# Redesigning a minibinder for ExuR

Our target is the putative HTH-type transcriptional repressor ExuR, from Bacillota.

Target sequence: MEEMKRMTLEEIAAAIGISRTTIYKVLAGKGNVSEKTRHTVMEALERYHYVQNKNARNLAMNRQYTIGYAGFRSRSANYFAPKVRAGIDRAVEEFGDDGLHVVIAEFDVEKPWEQAEAVERMLVQGIRDFVLAFSDEQVIEVILEQLKREGCRVVLLSRNLGKEHENYYVGVDYYKSGQLAAELLGKMLSGKGKVFIPVTAEYGGNQDIQARLAGFLKKLEEYPEYEVLPIVHGLMEGERVYEETVSCIEREPALVGIFDLTYRLDMTAKALRDSGRWDIKLVGFDLYTEIEKDIEDSTIDAVVYQDLSKQAYLGMKILFEEMCDGIVHEKRNFYSKLEIIMSGNLCCFRDE

Starting binder: MEFKELLKQADELIAKLNAGEGEPEEMAKRVSEIFDMLEDRMNEFKRLYKETTDKKLKALYKIGINDADTNLKHLGFAYFEWRKRQ

Folding the sequences together gives this model.
């Protein structure tokens, strides 16, 4: 069957000898249209397979909706930025014909001031609607003060502030993610023993890490048989993560569990593998190429996962709905699912 | 009511219809009211368009005609689809 050409409403109106305004009256249920006319209009709309084109309304009204995205690139090239980009691309594919445009700026996670520079360039372009994935809490606070003065709308993506704010948040509840990790360890461990918690650099300047730690420690109170060792902070480089983990394993024969709050879970896992201590349970966060093998062989017993692509899509959708349709969301926090990945379900999270 | 405010109210009503909100009797009444106001304003702009010789004013009235027509179309379709879901 050949593909039928769709008629415009103007073409349909001409074909049946009825004005566009009369067609609108039929659709709106106005009572001053004869039943003969109503039947004629409805039959024609069905016969010619008319489908309303919402993007024609936006184009005819000369409306364009530009969102600025500024977010970090992680040290792993295959982790944060590509997944966020995929979610943005999905939003543009779905809403682009309705007038959505996205300007993307990605910055080095170690150079957070570049986010401020990107946002300033976007403000100069006239952009007033932003989705922001920040790497430094002090820098983002300065950005948010500026954006408030400019009357901008903002979605914080994947990381939230540790205090109340008026902006949207799309991401996980980090306190609950820490609680879930503690529950995993408490249910996987038996007997009694000690728990090691390696933590990434600059503990006090990373609110998502602080929330995960707080949630973990609170939930672990339900498992008093496990004692938390003095917490090791400041672990940025993979070599340091490895060395501190090996040292802990050697120093603490009663070690039974590790709750990893570093960006180098792969190096924590390597330390366990090299030690031969297969009895120690390891729980961490996220899914990236470097740790897949360690999950498969259960060196990493579980990770708590978040769908970054879906978060990015939703952030764009929330702003677009407000910009285009005037839909103002009453809730400010859009928490995404926390999912557990273990060896048994890892295959469900791999791209084909 | 100013035309800009009428367009804003039409946009809000269309958004409610697209979201599936509202009670049947209330929505039918509100849709009819906004429809009539848009149609009246469109006809007013058409009259002014025919009467003026000022090129700048003709362009502004043409914009008003197009805005009203577009909103009448979207309101009609939004209400039609909303009724199906009731």
């Amino acid at each position: 069957m050949e593909e039928m050409k769709r008629m415009t409403l103007e073409e349909i109106a001409a074909a049946i000898g009825i004005s566009r305004t009369t067609i609108y009256k039929v659709l709106a249920g106005k009572g001053n249209v004869s039943e003969k006319t109503r039947h004629t209009v409805m039959e024609a709309l069905e016969r010619y397979h008319y489908v309303q084109n919402k993007n024609a309304r936006n184009l005819a009204m000369n409306r364009q909706y530009t969102i600025g995205y500024a977010g970090f690139r992680s040290r792993s090239a295959n982790y944060f930025a590509p997944k966020v980009r995929a979610g943005i691309d999905r939003a543009v594919e779905e809403f682009g014909d309705d007038g959505l445009h996205v300007v993307i700026a990605e910055f080095d996670v170690e150079k957070p001031w570049e986010q401020a520079e990107a946002v300033e360039r976007m403000l100069v372009q006239g952009i007033r609607d932003f989705v922001l994935a920040f790497s430094d809490e002090q820098v983002i606070e300065v950005i948010l003060e500026q954006l408030k003065r400019e009357g901008c709308r903002v979605v914080l993506l994947s990381r939230n502030l540790g205090k109340e704010h008026e902006n949207y948040y799309v991401g996980v509840d980090y306190y609950k993610s820490g609680q879930l990790a503690a529950e995993l360890l408490g249910k996987m461990l038996s007997g009694k023993g000690k728990v090691f918690i390696p933590v990434t650099a600059e503990y006090g300047g990373n609110q998502d890490i602080q929330a995960r730690l707080a949630g973990f420690l609170k939930k672990l109170e339900e498992y008093p048989e496990y004692e938390v060792l003095p917490i090791v902070h400041g672990l940025m480089e993979g070599e340091r993560v490895y060395e501190e983990t090996v040292s802990c394993i050697e120093r603490e024969p009663a070690l039974v569990g590790i709750f990893d709050l570093t960006y180098r879970l792969d190096m924590t896992a390597k330390a366990l593998r090299d030690s031969g201590r297969w009895d120690i349970k390891l729980v961490g966060f996220d899914l990236y190429t470097e740790i897949e093998k360690d999950i498969e062989d259960s060196t990493i017993d579980a990770v708590v996962y978040q769908d970054l692509s879906k978060q990015a899509y939703l952030g764009m959708k929330i702003l677009f709905e407000e910009m285009c349709d005037g839909i103002v969301h009453e809730k400010r926090n859009f928490y995404s699912k926390l999912e557990i990945i273990m060896s048994g379900n890892l295959c469900c999270f791999r791209d084909e | 009511m100013e035309f800009k405010e009428l367009l804003k109210q039409a946009d809000e009503l269309i958004a409610k219809l697209n979201a599936g909100e509202g009670e049947p009797e209330e929505m039918a009444k509100r849709v009819s009211e906004i429809f009539d106001m848009l149609e009246d304003r469109m006809n007013e702009f058409k009259r002014l368009y025919k009467e003026t010789t000022d090129k700048k004013l003709k362009a502004l009235y043409k914009i008003g005609i197009n805005d009203a027509d577009t909103n009448l179309k979207h309101l009609g379709f939004a209400y039609f689809e909303w009724r199906k879901r009731q």

Every structure and outcome here is computed rather than measured, so experiments could disagree.

## 1. D11->R

We begin in the binder's first helix by reversing the charge of D11. The starting design, our first incumbent, has no reliable placement on ExuR, so we cannot say what D11 touches.

The prediction flags D11->R as possibly neutral for affinity. The placement stays uncertain, and we keep the starting design.

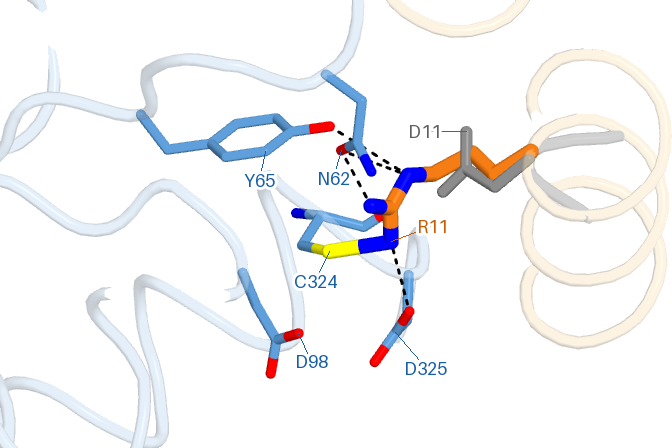
D11->R near target N62, Y65 and D98, with the old binder laid onto the new pose, the old side chain gray, the new one orange and target residues blue. Here and below, any dashes link polar atoms that lie close in one sampled model; the text counts only contacts that most of the models share.

## 2. S32->W + D36->E + G76->M

Next we enlarge S32 and D36 in binder helix 2 and G76 in helix 3, none of which has a known partner.

Relative to the incumbent, these replacements weaken the predicted association. There are no trustworthy contacts to tell us why.

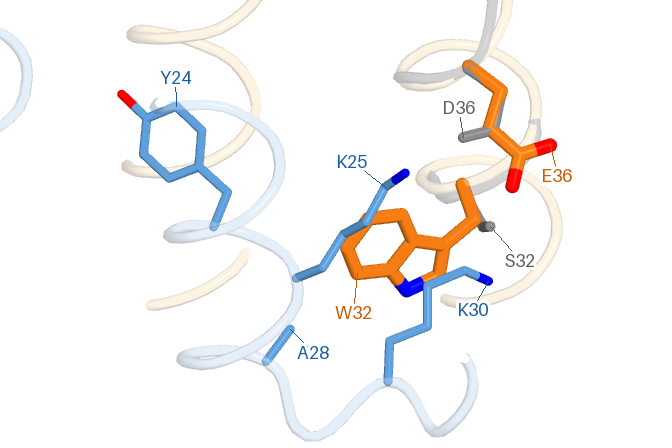
S32->W + D36->E near target Y24, K25, A28 and K30, overlaid in the new pose.

## 3. D11->E + T70->D + G76->T

Still without an interface to consult, we lengthen the binder's D11 and give helix 3 an acid and a branched side chain.

This combination yields a looser predicted binder. It too lacks a settled position, so the cause remains open.

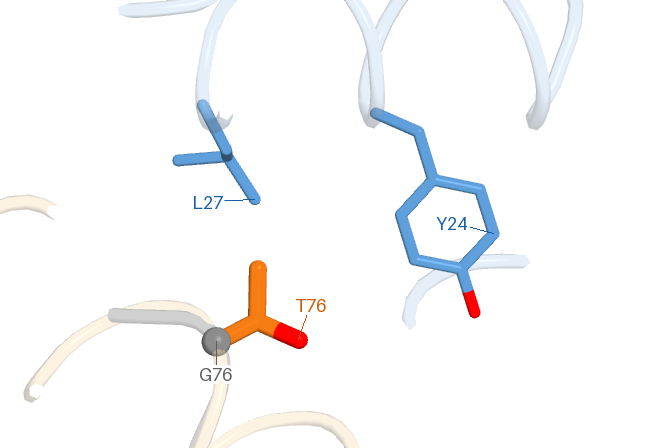
G76->T near target Y24 and L27, overlaid in the new pose.

## 4. F35->L + N71->M + G76->W

Now the binder loses a ring in helix 2 and gains hydrophobic bulk in helix 3, again at positions with no established contacts.

The prediction flags a possible affinity loss, with no dependable pose. Methionine, threonine and tryptophan at binder position 76 have each appeared in a losing variant. Perhaps space is limited there, but none was tested alone.

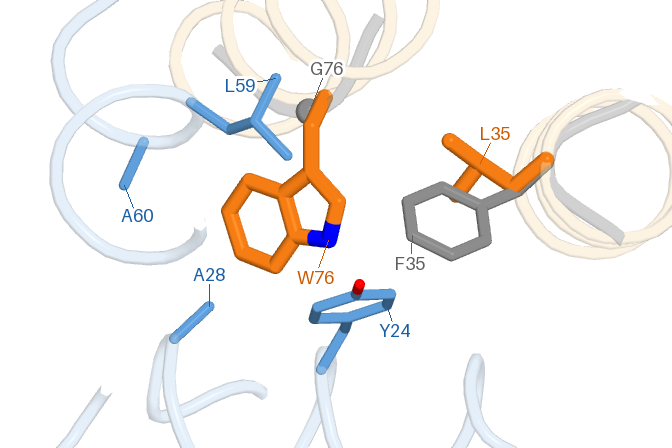
G76->W + F35->L near target Y24, A28, L59 and A60, overlaid in the new pose.

## 5. D69->E

In binder helix 3, D69, whose partners are unknown, keeps its charge and grows by a methylene.

Relative to the incumbent, the predicted association is essentially unaltered. The extra reach does not settle the pose, and aspartate stays.

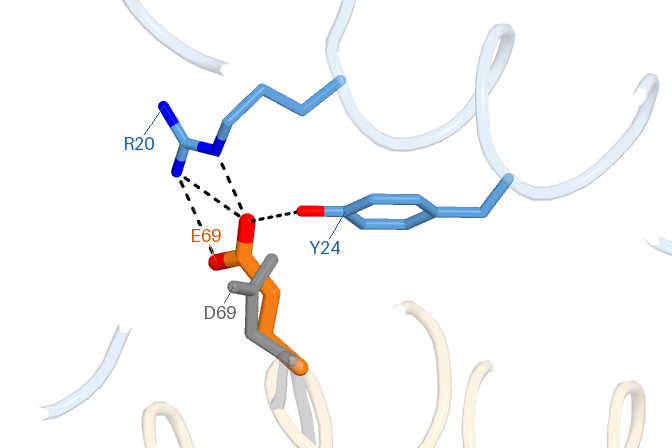
D69->E near target R20 and Y24, overlaid in the new pose.

## 6. D36->T + D69->S + K73->A

Here small neutral residues replace charged ones in binder helices 2 and 3. We have no contacts for the originals.

Applied to this binder, the set yields a looser computed complex. Its geometry is too uncertain to explain the loss.

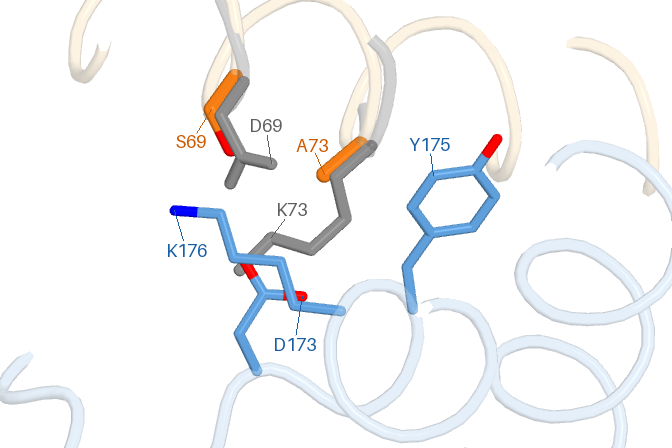
K73->A + D69->S near target D173, Y175 and K176, overlaid in the new pose.

## 7. D11->R + D67->N + K73->Q

On the same unplaced starting design, we revisit the arginine and swap the charges of D67 and K73 for amides.

The prediction flags a possible affinity gain, and this becomes the incumbent.

We now have a defined pose. Binder R11 forms salt bridges with target E120 and E150 and lies against L123 and V124, though close to the target's positive R128. Binder N67 meets target E120, while binder Q73 rests on target L9 and Y24. Plausibly, the amides avoid putting an acid beside an acid and a charge against a hydrophobic patch. Remember that the arginine alone made no evident difference, so credit goes to the combination.

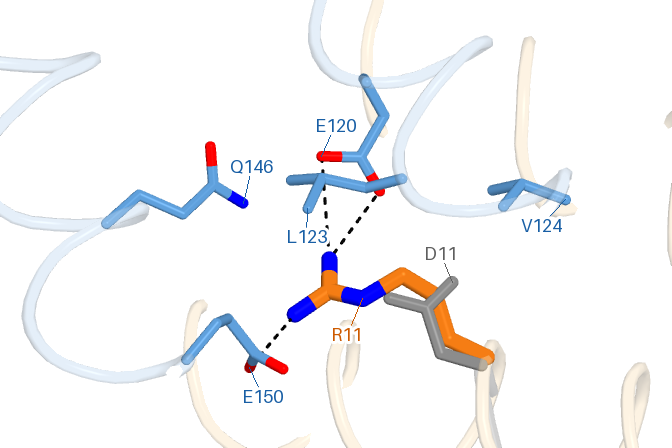
D11->R near target E120, L123, V124 and E150, overlaid in the new pose.

## 8. I14->L + E39->Q + L72->F

In the incumbent, I14 touches target V124, E39 pairs with target K25, and L72 leans on target Y24.

Relative to that design, the replacements greatly weaken the predicted association, and the defined pose disappears. Removing the salt bridge or crowding the tyrosine could be responsible, but we cannot separate the effects.

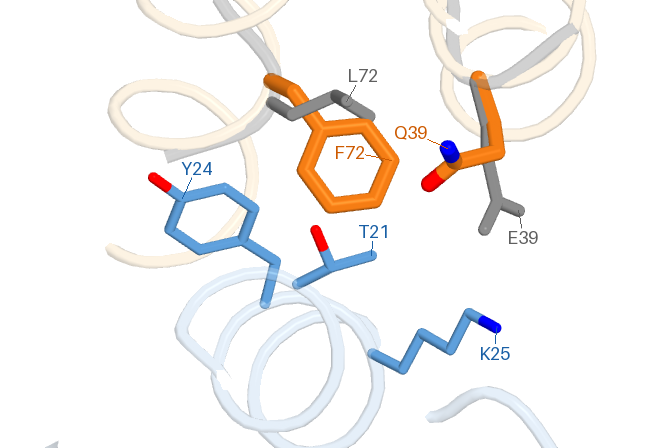
E39->Q + L72->F near target T21, Y24 and K25, with the variant laid onto the earlier pose.

## 9. F35->Y + F77->Y + R83->K

Binder F35 nestles among target Y24, K25, A28 and K30, and binder F77 among target L9, L27, Y50 and Q52. Binder R83 hydrogen-bonds to the backbone of target L27.

These replacements yield a looser predicted binder with no secure placement. The added hydroxyls may be costly to bury, or lysine may fail to reproduce arginine's hydrogen bond.

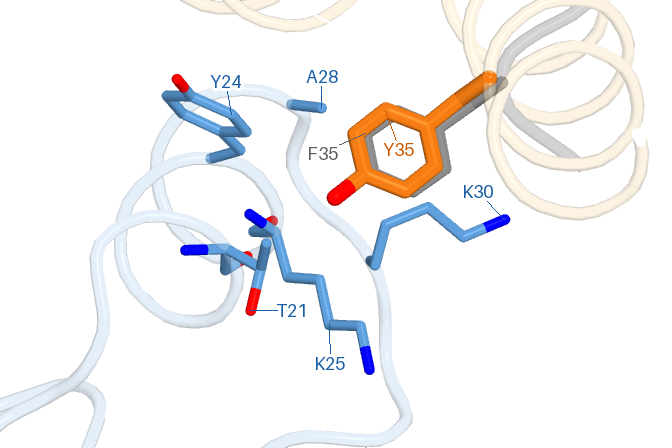
F35->Y near target T21, Y24, K25, A28 and K30.

## 10. Q73->W

What happens if binder Q73, which sits against target L9 and Y24, becomes a large aromatic?

The flag is a possible no-op for predicted affinity, so glutamine stays. Tryptophan keeps those partners and reaches target L27, and binder E81 gains a hydrogen bond to target H49. However, binder F77 loses its own contact with L27, suggesting that packing is merely redistributed.

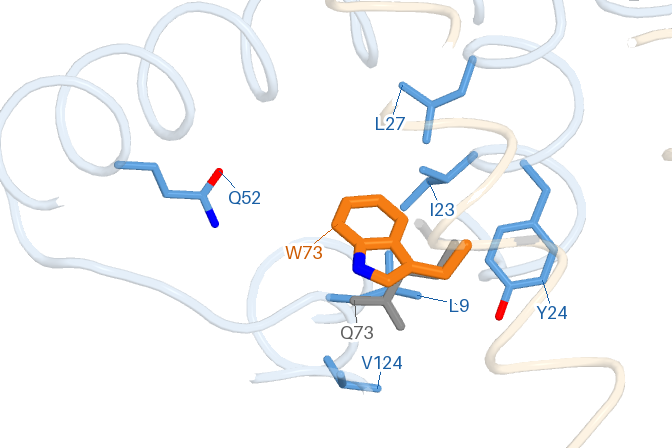
Q73->W near target L9, I23, Y24 and L27.

## 11. A10->S + K62->Q + F80->N

On the binder, A10 has no consistent partner, K62 lies against target W113, and F80 covers target L27 and M42.

Relative to the incumbent, this set strengthens the predicted association, and we carry all of it forward.

Neither S10 nor Q62 holds a steady target contact, and binder N80 retains only target L27. Binder V31 picks up target A28, while binder R11 and I14 let go of target V124. These contacts do not readily explain the gain.

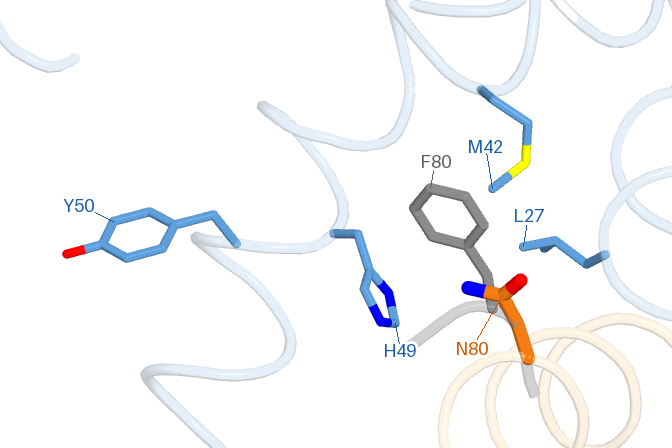
F80->N near target L27, M42, H49 and Y50.

## 12. S32->D + K56->Q + E81->Q

Binder S32 hydrogen-bonds with target K30, binder K56 just grazes target Q138, and binder E81 has no regular partner.

The replacements yield a much looser predicted binder that can no longer be placed reliably. You might expect aspartate to suit a nearby lysine, but it may disrupt serine's hydrogen-bond geometry. The glutamines could also contribute.

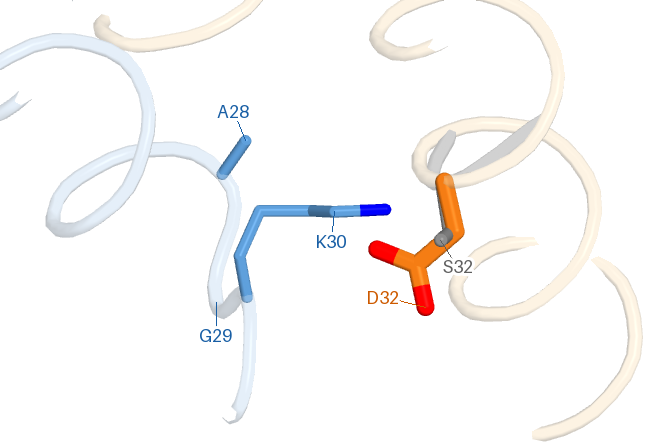
S32->D near target A28, G29 and K30, overlaid in the earlier pose.

## 13. K4->Q + N67->M + T70->L

Binder K4 forms a salt bridge with target E145 while touching the target's like-charged R149. Binder N67 now hydrogen-bonds to target Q146, and binder T70 hydrogen-bonds to target E120 and touches V124.

The prediction flags a possible affinity loss. The new residues still touch the target: Q4 at R149, M67 at Q146, and L70 at L123 and V124. But the salt bridge and hydrogen bonds are gone, and packing apparently fails to compensate.

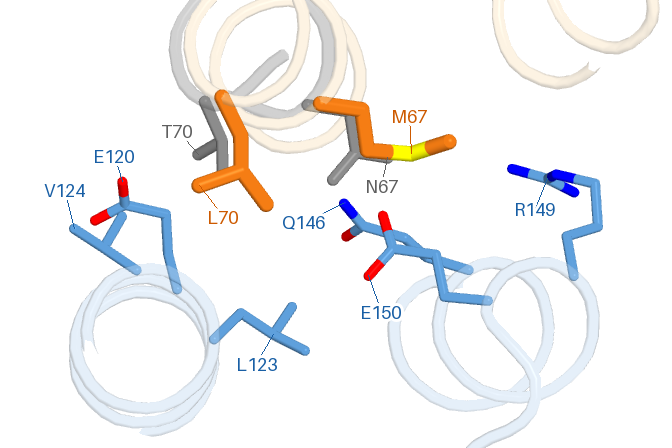
T70->L + N67->M near target E120, L123, V124 and Q146.

## 14. L7->A + F35->N + E39->L

Binder L7 only brushes target R149. Binder F35 occupies the patch around target Y24 and A28, and binder E39 touches target T21 and pairs with K25.

Relative to the incumbent, the predicted association weakens sharply, and the pose becomes uncertain. A likely reason is mismatched chemistry: a polar group replaces a packed ring, and a hydrocarbon replaces a paired charge.

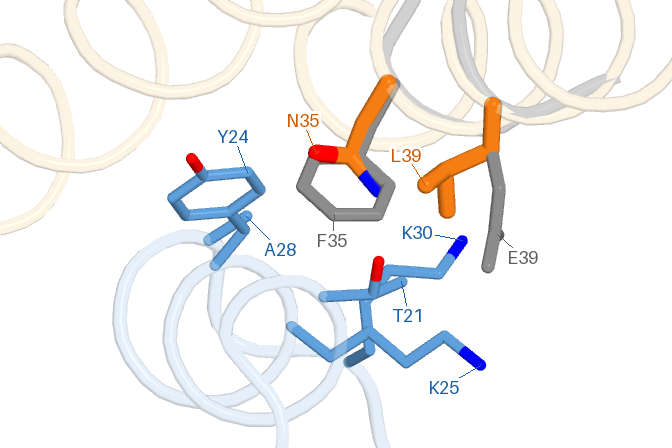
F35->N + E39->L near target T21, Y24, K25 and A28, overlaid in the earlier pose.

## 15. A59->I

A59, in binder helix 3, makes no lasting contact with the target.

Isoleucine here yields a much tighter predicted binder, our new incumbent. It reaches target W113, probably supplying hydrophobic packing that alanine is too short to offer. Elsewhere, binder K8 gains contact with target E150 and binder R11 with target L123 and V124, while binder V31 leaves target A28. Since the replacement comes alone, we can give it the credit.

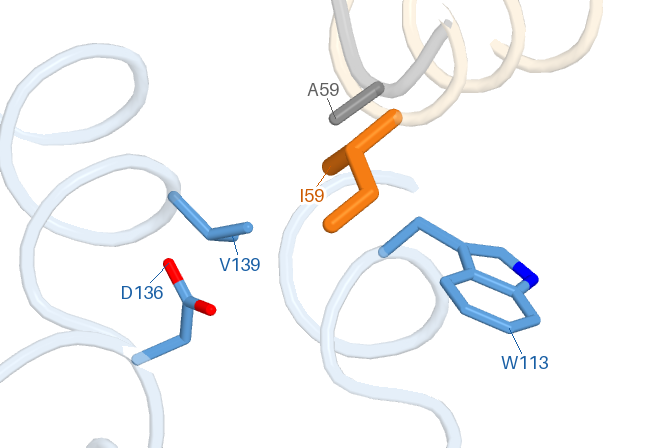
A59->I near target W113, D136 and V139.

## 16. I63->M

One helical turn along, binder I63 fits against target W113, A116 and V139.

The prediction flags a possible large affinity loss. Methionine keeps those partners and even adds target V142, so the contacts alone offer no explanation. Perhaps branched isoleucine matches the surface better, or flexible methionine costs more to hold still.

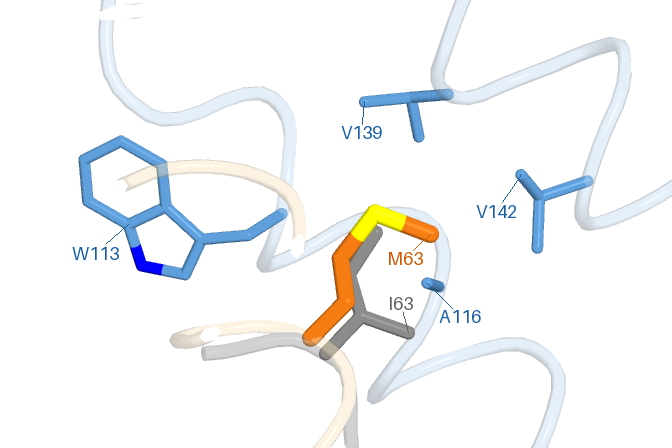
I63->M near target W113, A116, V139 and V142.

## 17. R11->V + Q73->K + N80->L

Binder R11 bridges target E120 and E150. Binder Q73 touches target L9 and Y24 and hydrogen-bonds to Y50, and binder N80 rests on target L27.

Relative to the incumbent, the predicted association is far weaker, with no convincing pose. Valine cannot form the salt bridges, and lysine restores a charge beside a largely hydrophobic patch. Either could matter, as could the leucine.

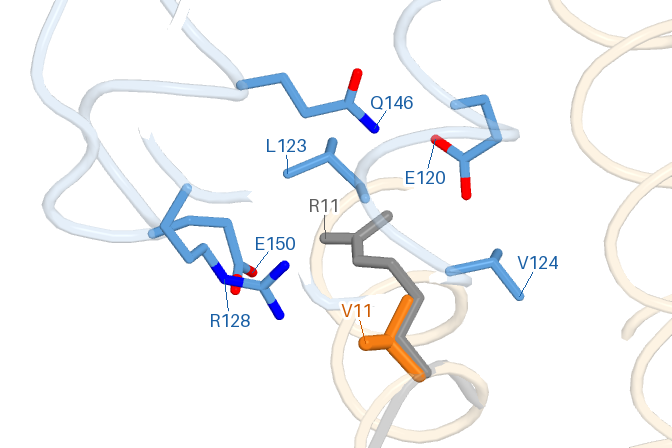
R11->V near target E120, L123, V124, R128 and E150, overlaid in the earlier pose.

## What ExuR wants from a binder

The best design comes from round 15 and is predicted to bind far better than the start. It carries A10->S + D11->R + A59->I + K62->Q + D67->N + K73->Q + F80->N.

Final binder: MEFKELLKQSRELIAKLNAGEGEPEEMAKRVSEIFDMLEDRMNEFKRLYKETTDKKLKILYQIGINNADTNLQHLGFAYNEWRKRQ

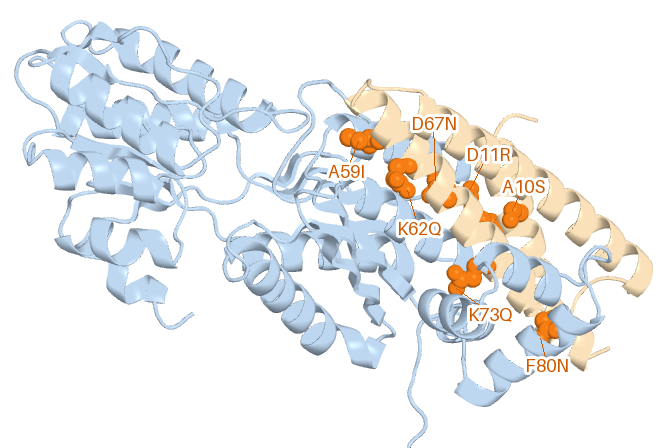
The final complex, with the target pale blue, the binder pale orange and side chains that differ from the start as orange spheres.

Our clearest lesson is that the predictions favor isoleucine at binder positions 59 and 63, against target W113. Alanine at 59 and methionine at 63 each fare far worse.

The rest relies mostly on grouped replacements and modelled contacts. Around target Y24 and L27, the predictions favor phenylalanine at binder positions 35 and 77, leucine at 72 and an uncharged residue at 73, where glutamine and tryptophan do about equally well. They also favor matched polar partners: binder R11 with target E120 and E150, binder E39 with target K25, binder S32 with target K30, and the binder's neutral N67 and T70 beside target E120.

They disfavor sets that trade these polar partners for hydrocarbons, make the rings at binder positions 35 and 77 more polar, or enlarge binder G76. On this target, touching more residues is no guarantee of tighter predicted binding.